Biochemist: This site on an Actinomycetes cytidine deaminase asks a binder to cover nonpolar side chains spread across several strands, while accommodating the charges and backbone groups around them.

The target sequence is: MESGFPAAEGFPGAAAMLLADDTVLVGTAPEVLNAGVELCHETEPFCAAYRMGQRLVASICLARHPDGRYLVLNPCGVCRERLAIQGPGVMVAVAHPDDPTTPTWKRLKDVHLDYWVTPAE

The starting minibinder, of 92 residues, is: DDDDDYDIFVIIVDKNGRVTAFRNGDPVNPRIIRDGDDLYVDLDIELEDGSTLHIFARASMSVDDDGRPLITALAPFDDDDNYIIMLRRRRR

The two are predicted to dock like this:
Amino acid sequence: MESGFPAAEGFPGAAAMLLADDTVLVGTAPEVLNAGVELCHETEPFCAAYRMGQRLVASICLARHPDGRYLVLNPCGVCRERLAIQGPGVMVAVAHPDDPTTPTWKRLKDVHLDYWVTPAE
Amino acid sequence: DDDDDYDIFVIIVDKNGRVTAFRNGDPVNPRIIRDGDDLYVDLDIELEDGSTLHIFARASMSVDDDGRPLITALAPFDDDDNYIIMLRRRRR
């Protein structure tokens, strides 16, 4: 299976997160020599939000497609797990089904189904 | 001014994945266009260097847990750069 994002060839990505206090944090995945120590684009802003004591409101991740466009990158399983501590209502961008350059907001609970932590009402 | 003002957050992603963000100092009143199920935003933004960037882009709107509308679009600027535009309704 080929990913659409061959990172070894400099197909970079970026993330941005909006915090409850109207701060925007950004991040990108640094190049590394050993794939075993790669970090995702969301790691940097996620950690910074924790350090700042702030709640995440929304997260969007982009990856550059080999054709040169930036596409909205649906959160992977690791990213969904990382974000779960922020609550089921945090908004995550997924690619619009008709146009992957258009973000579509979903709540984490709607993309991380049947999670072992059940939200309380 | 207009009661529907938004704070604007501009995230610039270059071709190498380098990313910067800034918040416009002044609120904006974007033109929001609905065409069936599609949403578009039409606005001008002033970049940090004083130049004006015209944005017309397909967008998505949601309401965050605080009840504030959030509109987001990804727009190309030129051959190399992309912009994430986030519009968050100002608190009253």

Structural biologist: The structures and binding outcomes we discuss are all computed predictions, not measurements. Each variant is built on the running best and compared with it.

Biochemist: On the binder's strands, S62 rests on target W105, while M86 grazes target A16, L18, I60 and W105. Should S62V with M86L be considered a gain-of-binding variant?

Structural biologist: No, it is predicted to lose binding heavily. No reliable bound arrangement emerges, so contacts cannot tell us which replacement is responsible.

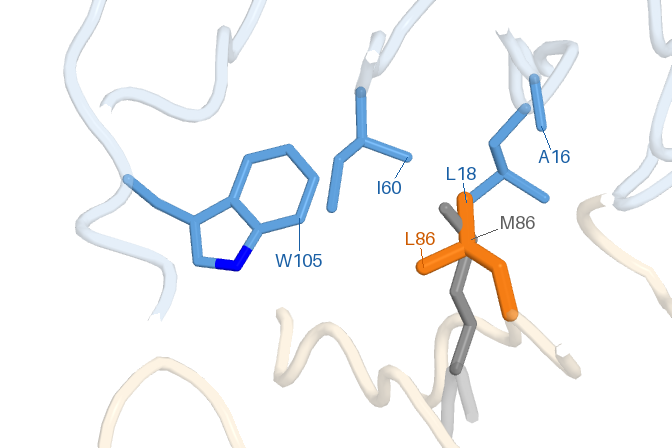
Binder M86L, with the old side chain gray, the new one orange, and target A16, L18, I60 and W105 blue. Each close-up shows one of several predicted models, with close polar atoms joined by dashes; the description keeps to bonds found in a majority of the models.

Biochemist: Binder strand residue R58 forms a salt bridge with target D99 and touches T102; binder D64, on another strand, meets target V57. Gain, loss or no change from R58P with D64Y?

Structural biologist: A large predicted loss, with no convincing complex. Proline removes a charge and may distort the strand, though tyrosine's bulk could also contribute.

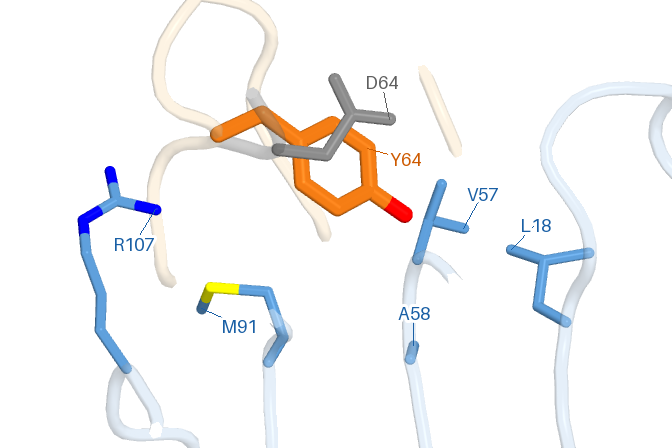
Binder D64Y with target V57, M91 and R107.

Biochemist: In the binder's strands, F9 covers target L18, D22 and V24, and L74 meets target L62 and T101. Is F9I with L74V favourable or unfavourable for binding?

Structural biologist: Unfavourable, in the prediction. I9 keeps only target V24, and V74 only target L62. The smaller side chains probably cover too little surface.

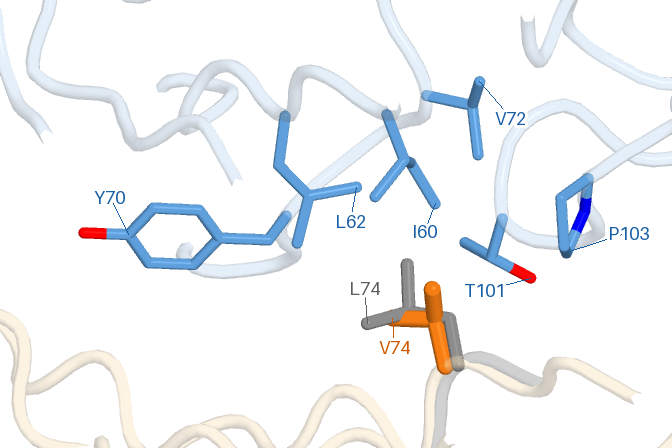
Binder L74V with target I60, L62 and T101.

Biochemist: Binder strand residue V19 lies against target A14, V26 and G27; R68, on another binder strand, pairs with target D22. Does V19E with R68H count as a gain?

Structural biologist: No, predicted binding falls sharply. E19 retains only target V26, and H68 has no lasting contact. Putting a carboxylate on a nonpolar patch and losing a salt bridge could both be costly.

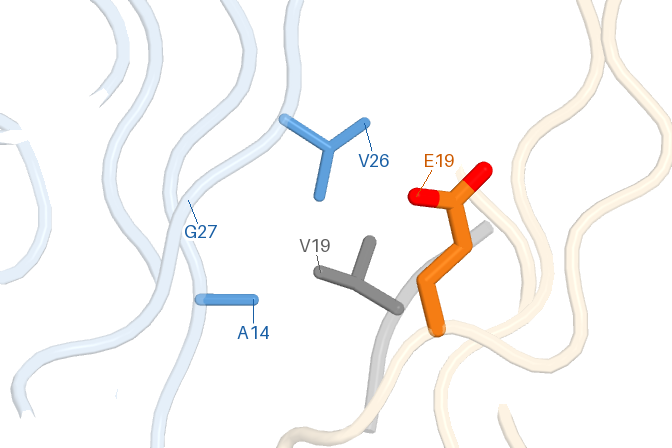
Binder V19E with target A14, V26 and G27.

Biochemist: Along one binder strand, L70 nestles among target L18, M91 and W105, and A73 brushes target P103. Gain, loss or no change from L70Y with A73L?

Structural biologist: A large computed loss. The binder cannot be placed reliably. Both side chains grow, so crowding is plausible.

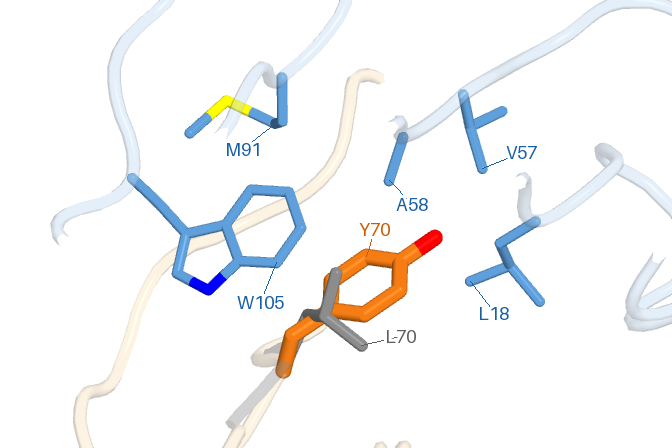
Binder L70Y with target L18, M91 and W105.

Biochemist: Binder loop residue D66 makes a salt bridge to target R55, as binder R68 does to target D22. Is D66W with R68A favourable or unfavourable?

Structural biologist: Strongly unfavourable, as modelled, and no dependable complex appears. Both charge pairs are removed, which suggests they help position the binder.

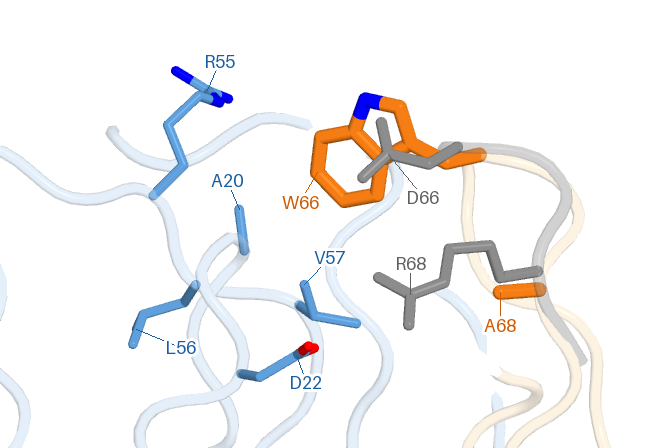
Binder D66W and R68A with target D22 and R55.

Biochemist: Binder P27 and P76 sit in strands, neither steadily touching the target. Should P27R with P76N be considered a gain?

Structural biologist: Yes, it gains predicted binding and becomes the running best. N76 lies against target R69 and Y70 and hydrogen-bonds to the Y70 backbone, while R27 makes no persistent contact. Asparagine can donate hydrogen bonds where proline cannot, a plausible explanation, although it is not isolated and other contacts rearrange.

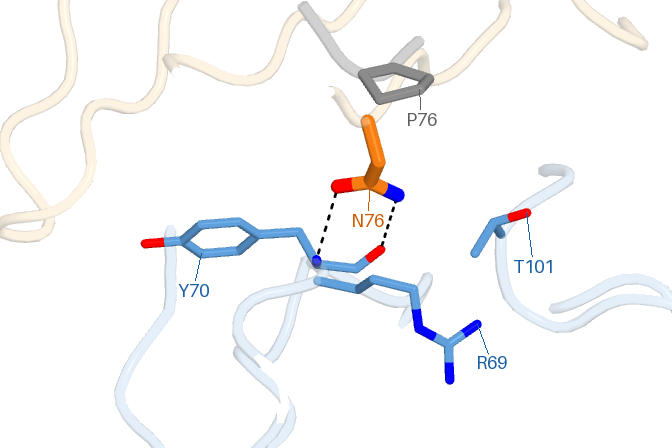
Binder P76N with target R69, Y70 and T101.

Biochemist: Binder strand residue D7 sits near the similarly charged target D22. Binder L70 contacts target L18, M91 and W105, now with a backbone hydrogen bond to W105. Gain, loss or no change from D7P with L70Q?

Structural biologist: A steep predicted loss, leaving the binder's placement uncertain. Any relief of repulsion is probably outweighed by a polar amide in a greasy cluster, proline in a strand, or both.

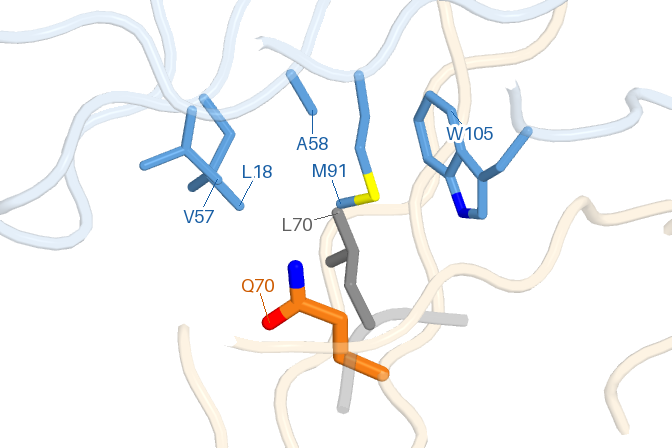
Binder L70Q, overlaid on the earlier design's pose, with target L18, M91 and W105.

Biochemist: On one binder strand, D80 has no regular partner and N82 touches target Y70. Is D80G with N82A favourable or unfavourable?

Structural biologist: Favourable, by prediction, and both join the running best. G80 makes a backbone hydrogen bond to target R64, A82 still touches target Y70, and binder D14 and G17 regain backbone bonds to that tyrosine. Smaller residues may let this region settle closer.

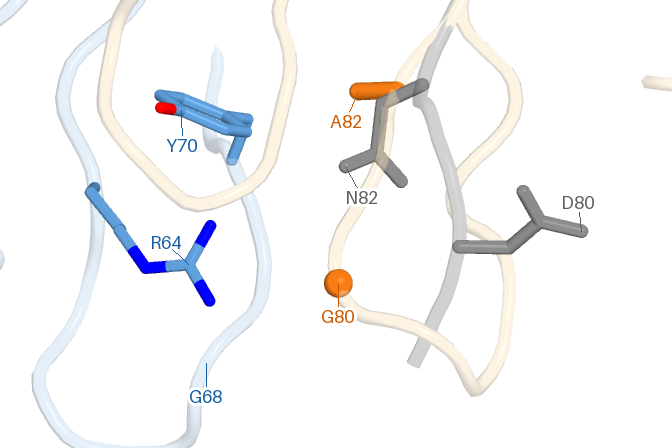
Binder N82A and D80G with target R64, G68 and Y70.

Biochemist: Binder N76 touches target R69 and Y70, bonding to the latter's backbone; binder loop residue R91 skims target A20. Is N76F with R91Y a gain-of-binding variant?

Structural biologist: No, modelled binding is far weaker. F76 touches target R69, Y70 and T101 but lacks the hydrogen bond, and Y91 finds no stable partner. Extra packing may be a poor substitute for that bond.

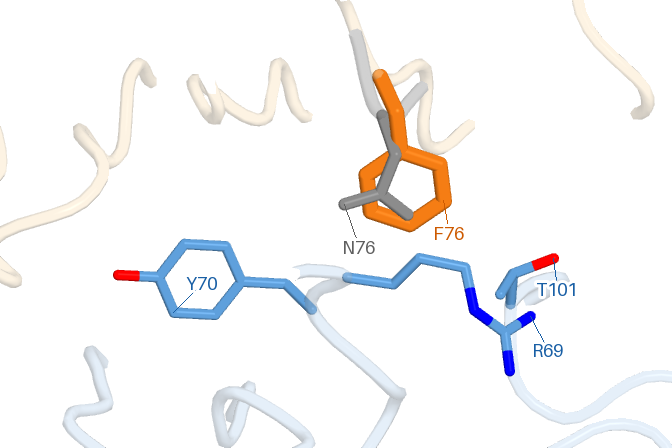
Binder N76F with target R69, Y70 and T101.

Biochemist: Binder R58 now touches target H96 and T102, hydrogen-bonding to H96. Binder strand residue I84 rests on target I60 and L62. Gain, loss or no change from R58I with I84Y?

Structural biologist: A large predicted loss, without a trustworthy bound structure. Isoleucine's side chain cannot hydrogen-bond, and tyrosine may fit the aliphatic patch poorly.

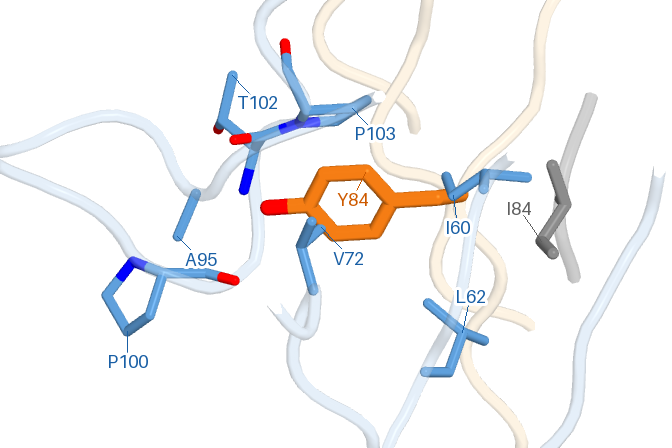
Binder I84Y, overlaid on the earlier design's pose, with target I60, L62 and P103.

Biochemist: Binder L74 meets target L62, L71 and T101. Binder strand residue R88 touches target L18, bonds to the L19 backbone and pairs with D22. Is L74F with R88L favourable or unfavourable?

Structural biologist: Very unfavourable, as computed. The binder shifts, F74 meets target I60 and P103 instead, and L88 disengages. The bulkier ring may drive that movement.

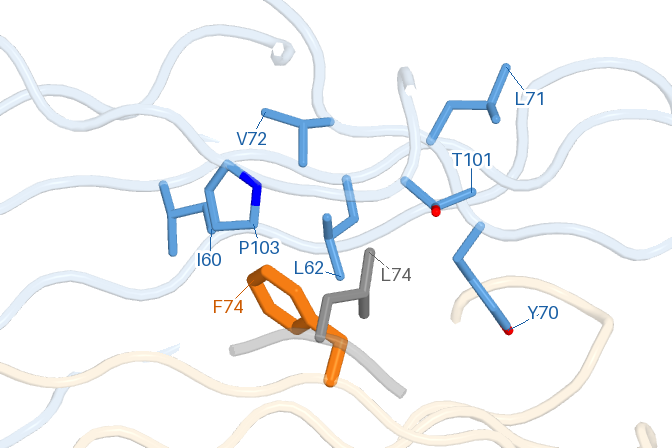
Binder L74F with target I60, L62 and P103.

Biochemist: Binder R68 and R88 both pair with target D22, and R88 also engages target L18 and L19. Should R68L with R88L be considered a gain?

Structural biologist: No, expected binding drops severely, and no clear docking emerges. Leaving target D22 without either positive partner is a likely cause.

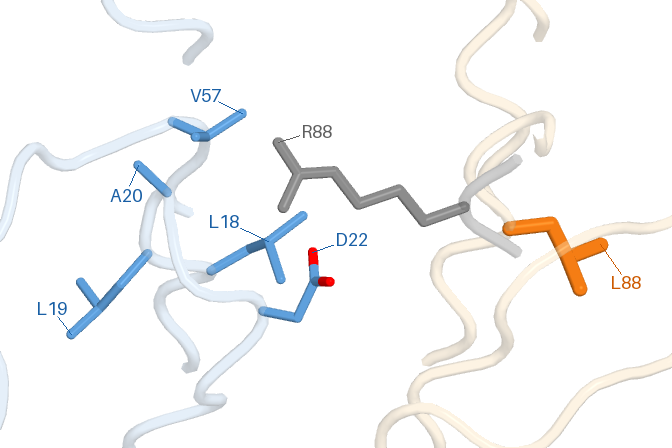
Binder R88L with target L18, L19 and D22.

Biochemist: Binder strand residue V63 makes a backbone hydrogen bond to target R107, while binder L74 contacts target L62, L71 and T101. Gain, loss or no change from V63I with L74I?

Structural biologist: Essentially no predicted change, so the running best stays. I63 only brushes target R107, and I74 covers target I60, L62 and P103. An aliphatic residue of equal size apparently offers comparable packing at 74.

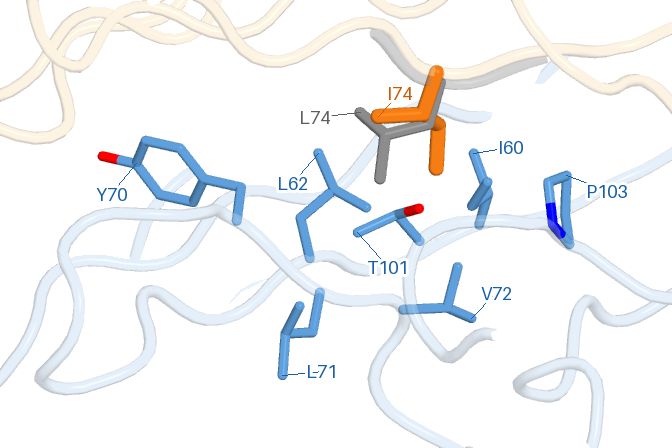
Binder L74I with target I60, L62 and P103.

Biochemist: Binder R68 pairs with target D22, and binder I84 covers target I60 and L62. Is R68F with I84Y favourable or unfavourable?

Structural biologist: Strongly unfavourable, in the prediction. F68 holds no contact, and Y84 meets target I60 and P103 but not L62. Binder L70 also loses target L18. The missing charge and altered packing could both matter.

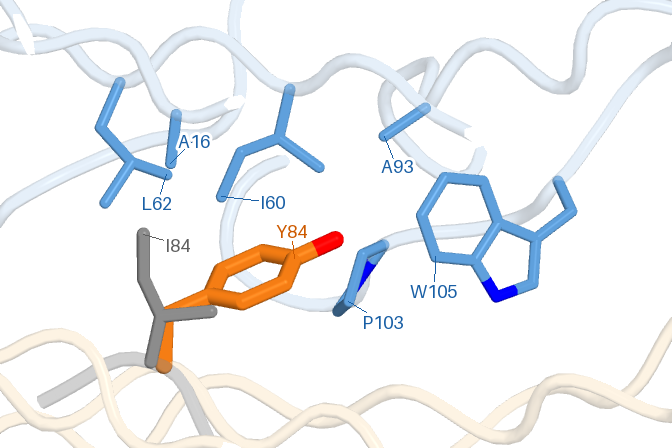
Binder I84Y with target I60, L62 and P103.

Biochemist: Binder strand residue V13 touches target A14 and Y70; binder R88 engages target L18, L19 and D22. Does V13S with R88K count as a gain?

Structural biologist: No, it loses predicted binding. S13 touches and hydrogen-bonds to target Y70 but leaves A14. K88 keeps only the salt bridge to target D22, while binder R68 loses its own. The new hydrogen bond seemingly cannot repay these losses.

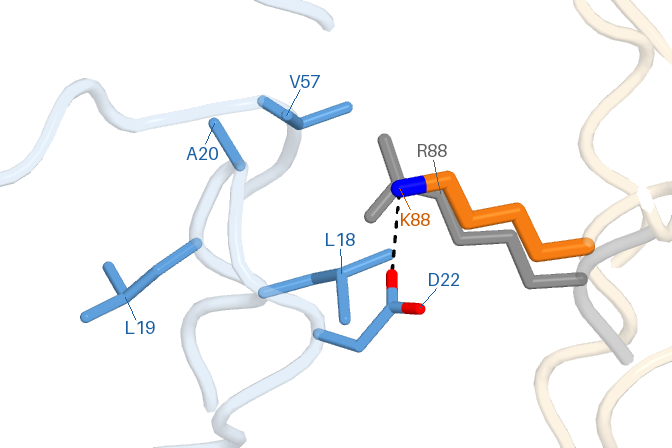
Binder R88K with target L18, L19 and D22.

Biochemist: Binder V63 has its backbone bond to target R107, and binder R88 its contacts with target L18, L19 and D22. Gain, loss or no change from V63S with R88A?

Structural biologist: No appreciable change is predicted, and neither is kept. S63 grazes target M91, and A88 has no steady partner. Binder S60 and T72 gain hydrogen bonds to target P103 and W105 respectively, which may compensate. Despite its contacts, R88 looks dispensable here.

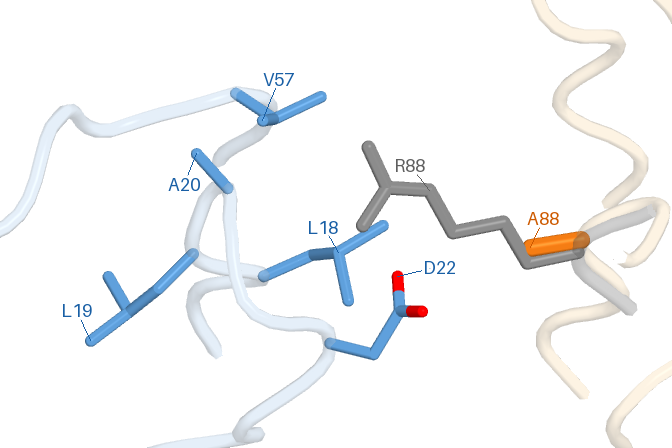
Binder R88A with target L18, L19 and D22.

Biochemist: On the binder's strands, A21 only just reaches target V24 and V26, and M86 skims target A16, L18 and I60. Is A21I with M86L favourable or unfavourable?

Structural biologist: Favourable, as modelled, and both are kept. I21 sits against target V24 and V26, and L86 against target W105, probably improving nonpolar burial. M86L also appears in the losing pair with S62V, suggesting that S62V or the earlier background accounts for that loss.

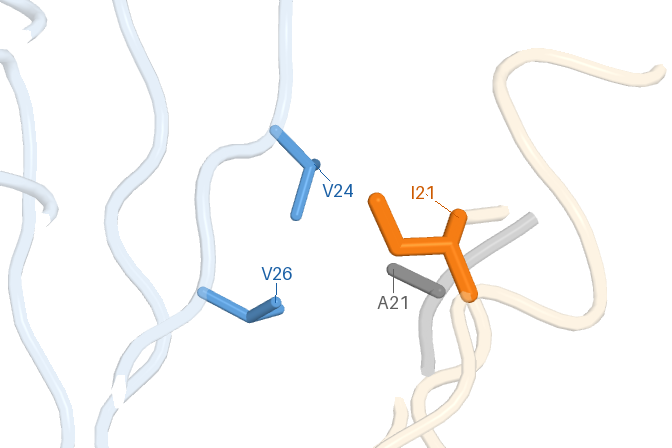
Binder A21I with target V24 and V26.

Biochemist: Which design is best overall?

Structural biologist: That variant, carrying A21I, P27R, P76N, D80G, N82A and M86L. It is predicted to bind far better than the start, with a confidently modelled interface.

Its sequence is: DDDDDYDIFVIIVDKNGRVTIFRNGDRVNPRIIRDGDDLYVDLDIELEDGSTLHIFARASMSVDDDGRPLITALANFDDGDAYIILLRRRRR

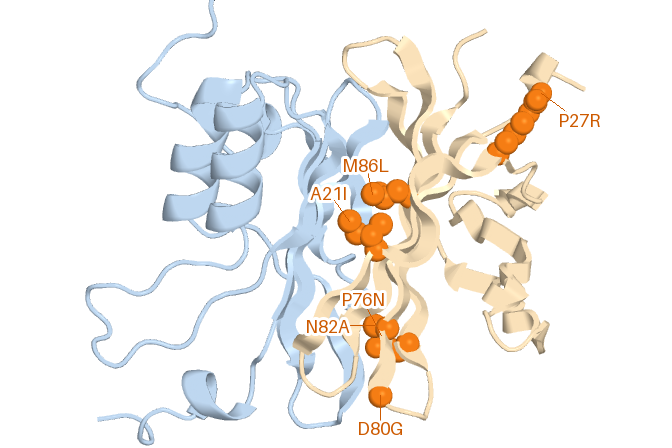
The whole final complex, with the target pale blue, the binder pale orange and side chains that differ from the start as orange spheres.

Biochemist: What does this target want from a binder?

Structural biologist: The predictions favour a closely fitted nonpolar face. Binder F9, I11, V13, V19 and I21 cover the target patch around A14, A16, L18, V24 and V26. Binder L70 and L86 meet target W105, while leucine or isoleucine at binder 74 and isoleucine at 84 suit the patch around target L62.

Around that face, they favour hydrogen bonds and complementary charges: binder S60 to the target W105 backbone, asparagine at 76 for the target Y70 backbone, and small residues at 80 and 82 beside target R64 and Y70. Binder R58, D66 and R68 partner target H96, R55 and D22 respectively. Every variant replacing R68 fares far worse, whereas R88 can give way to alanine alongside V63S.

They disfavour aromatics at binder 70, 74, 76 and 84, polar side chains at 13, 19 and 70, and new prolines in strands. Because the replacements come in pairs, each preference for a single position remains an inference.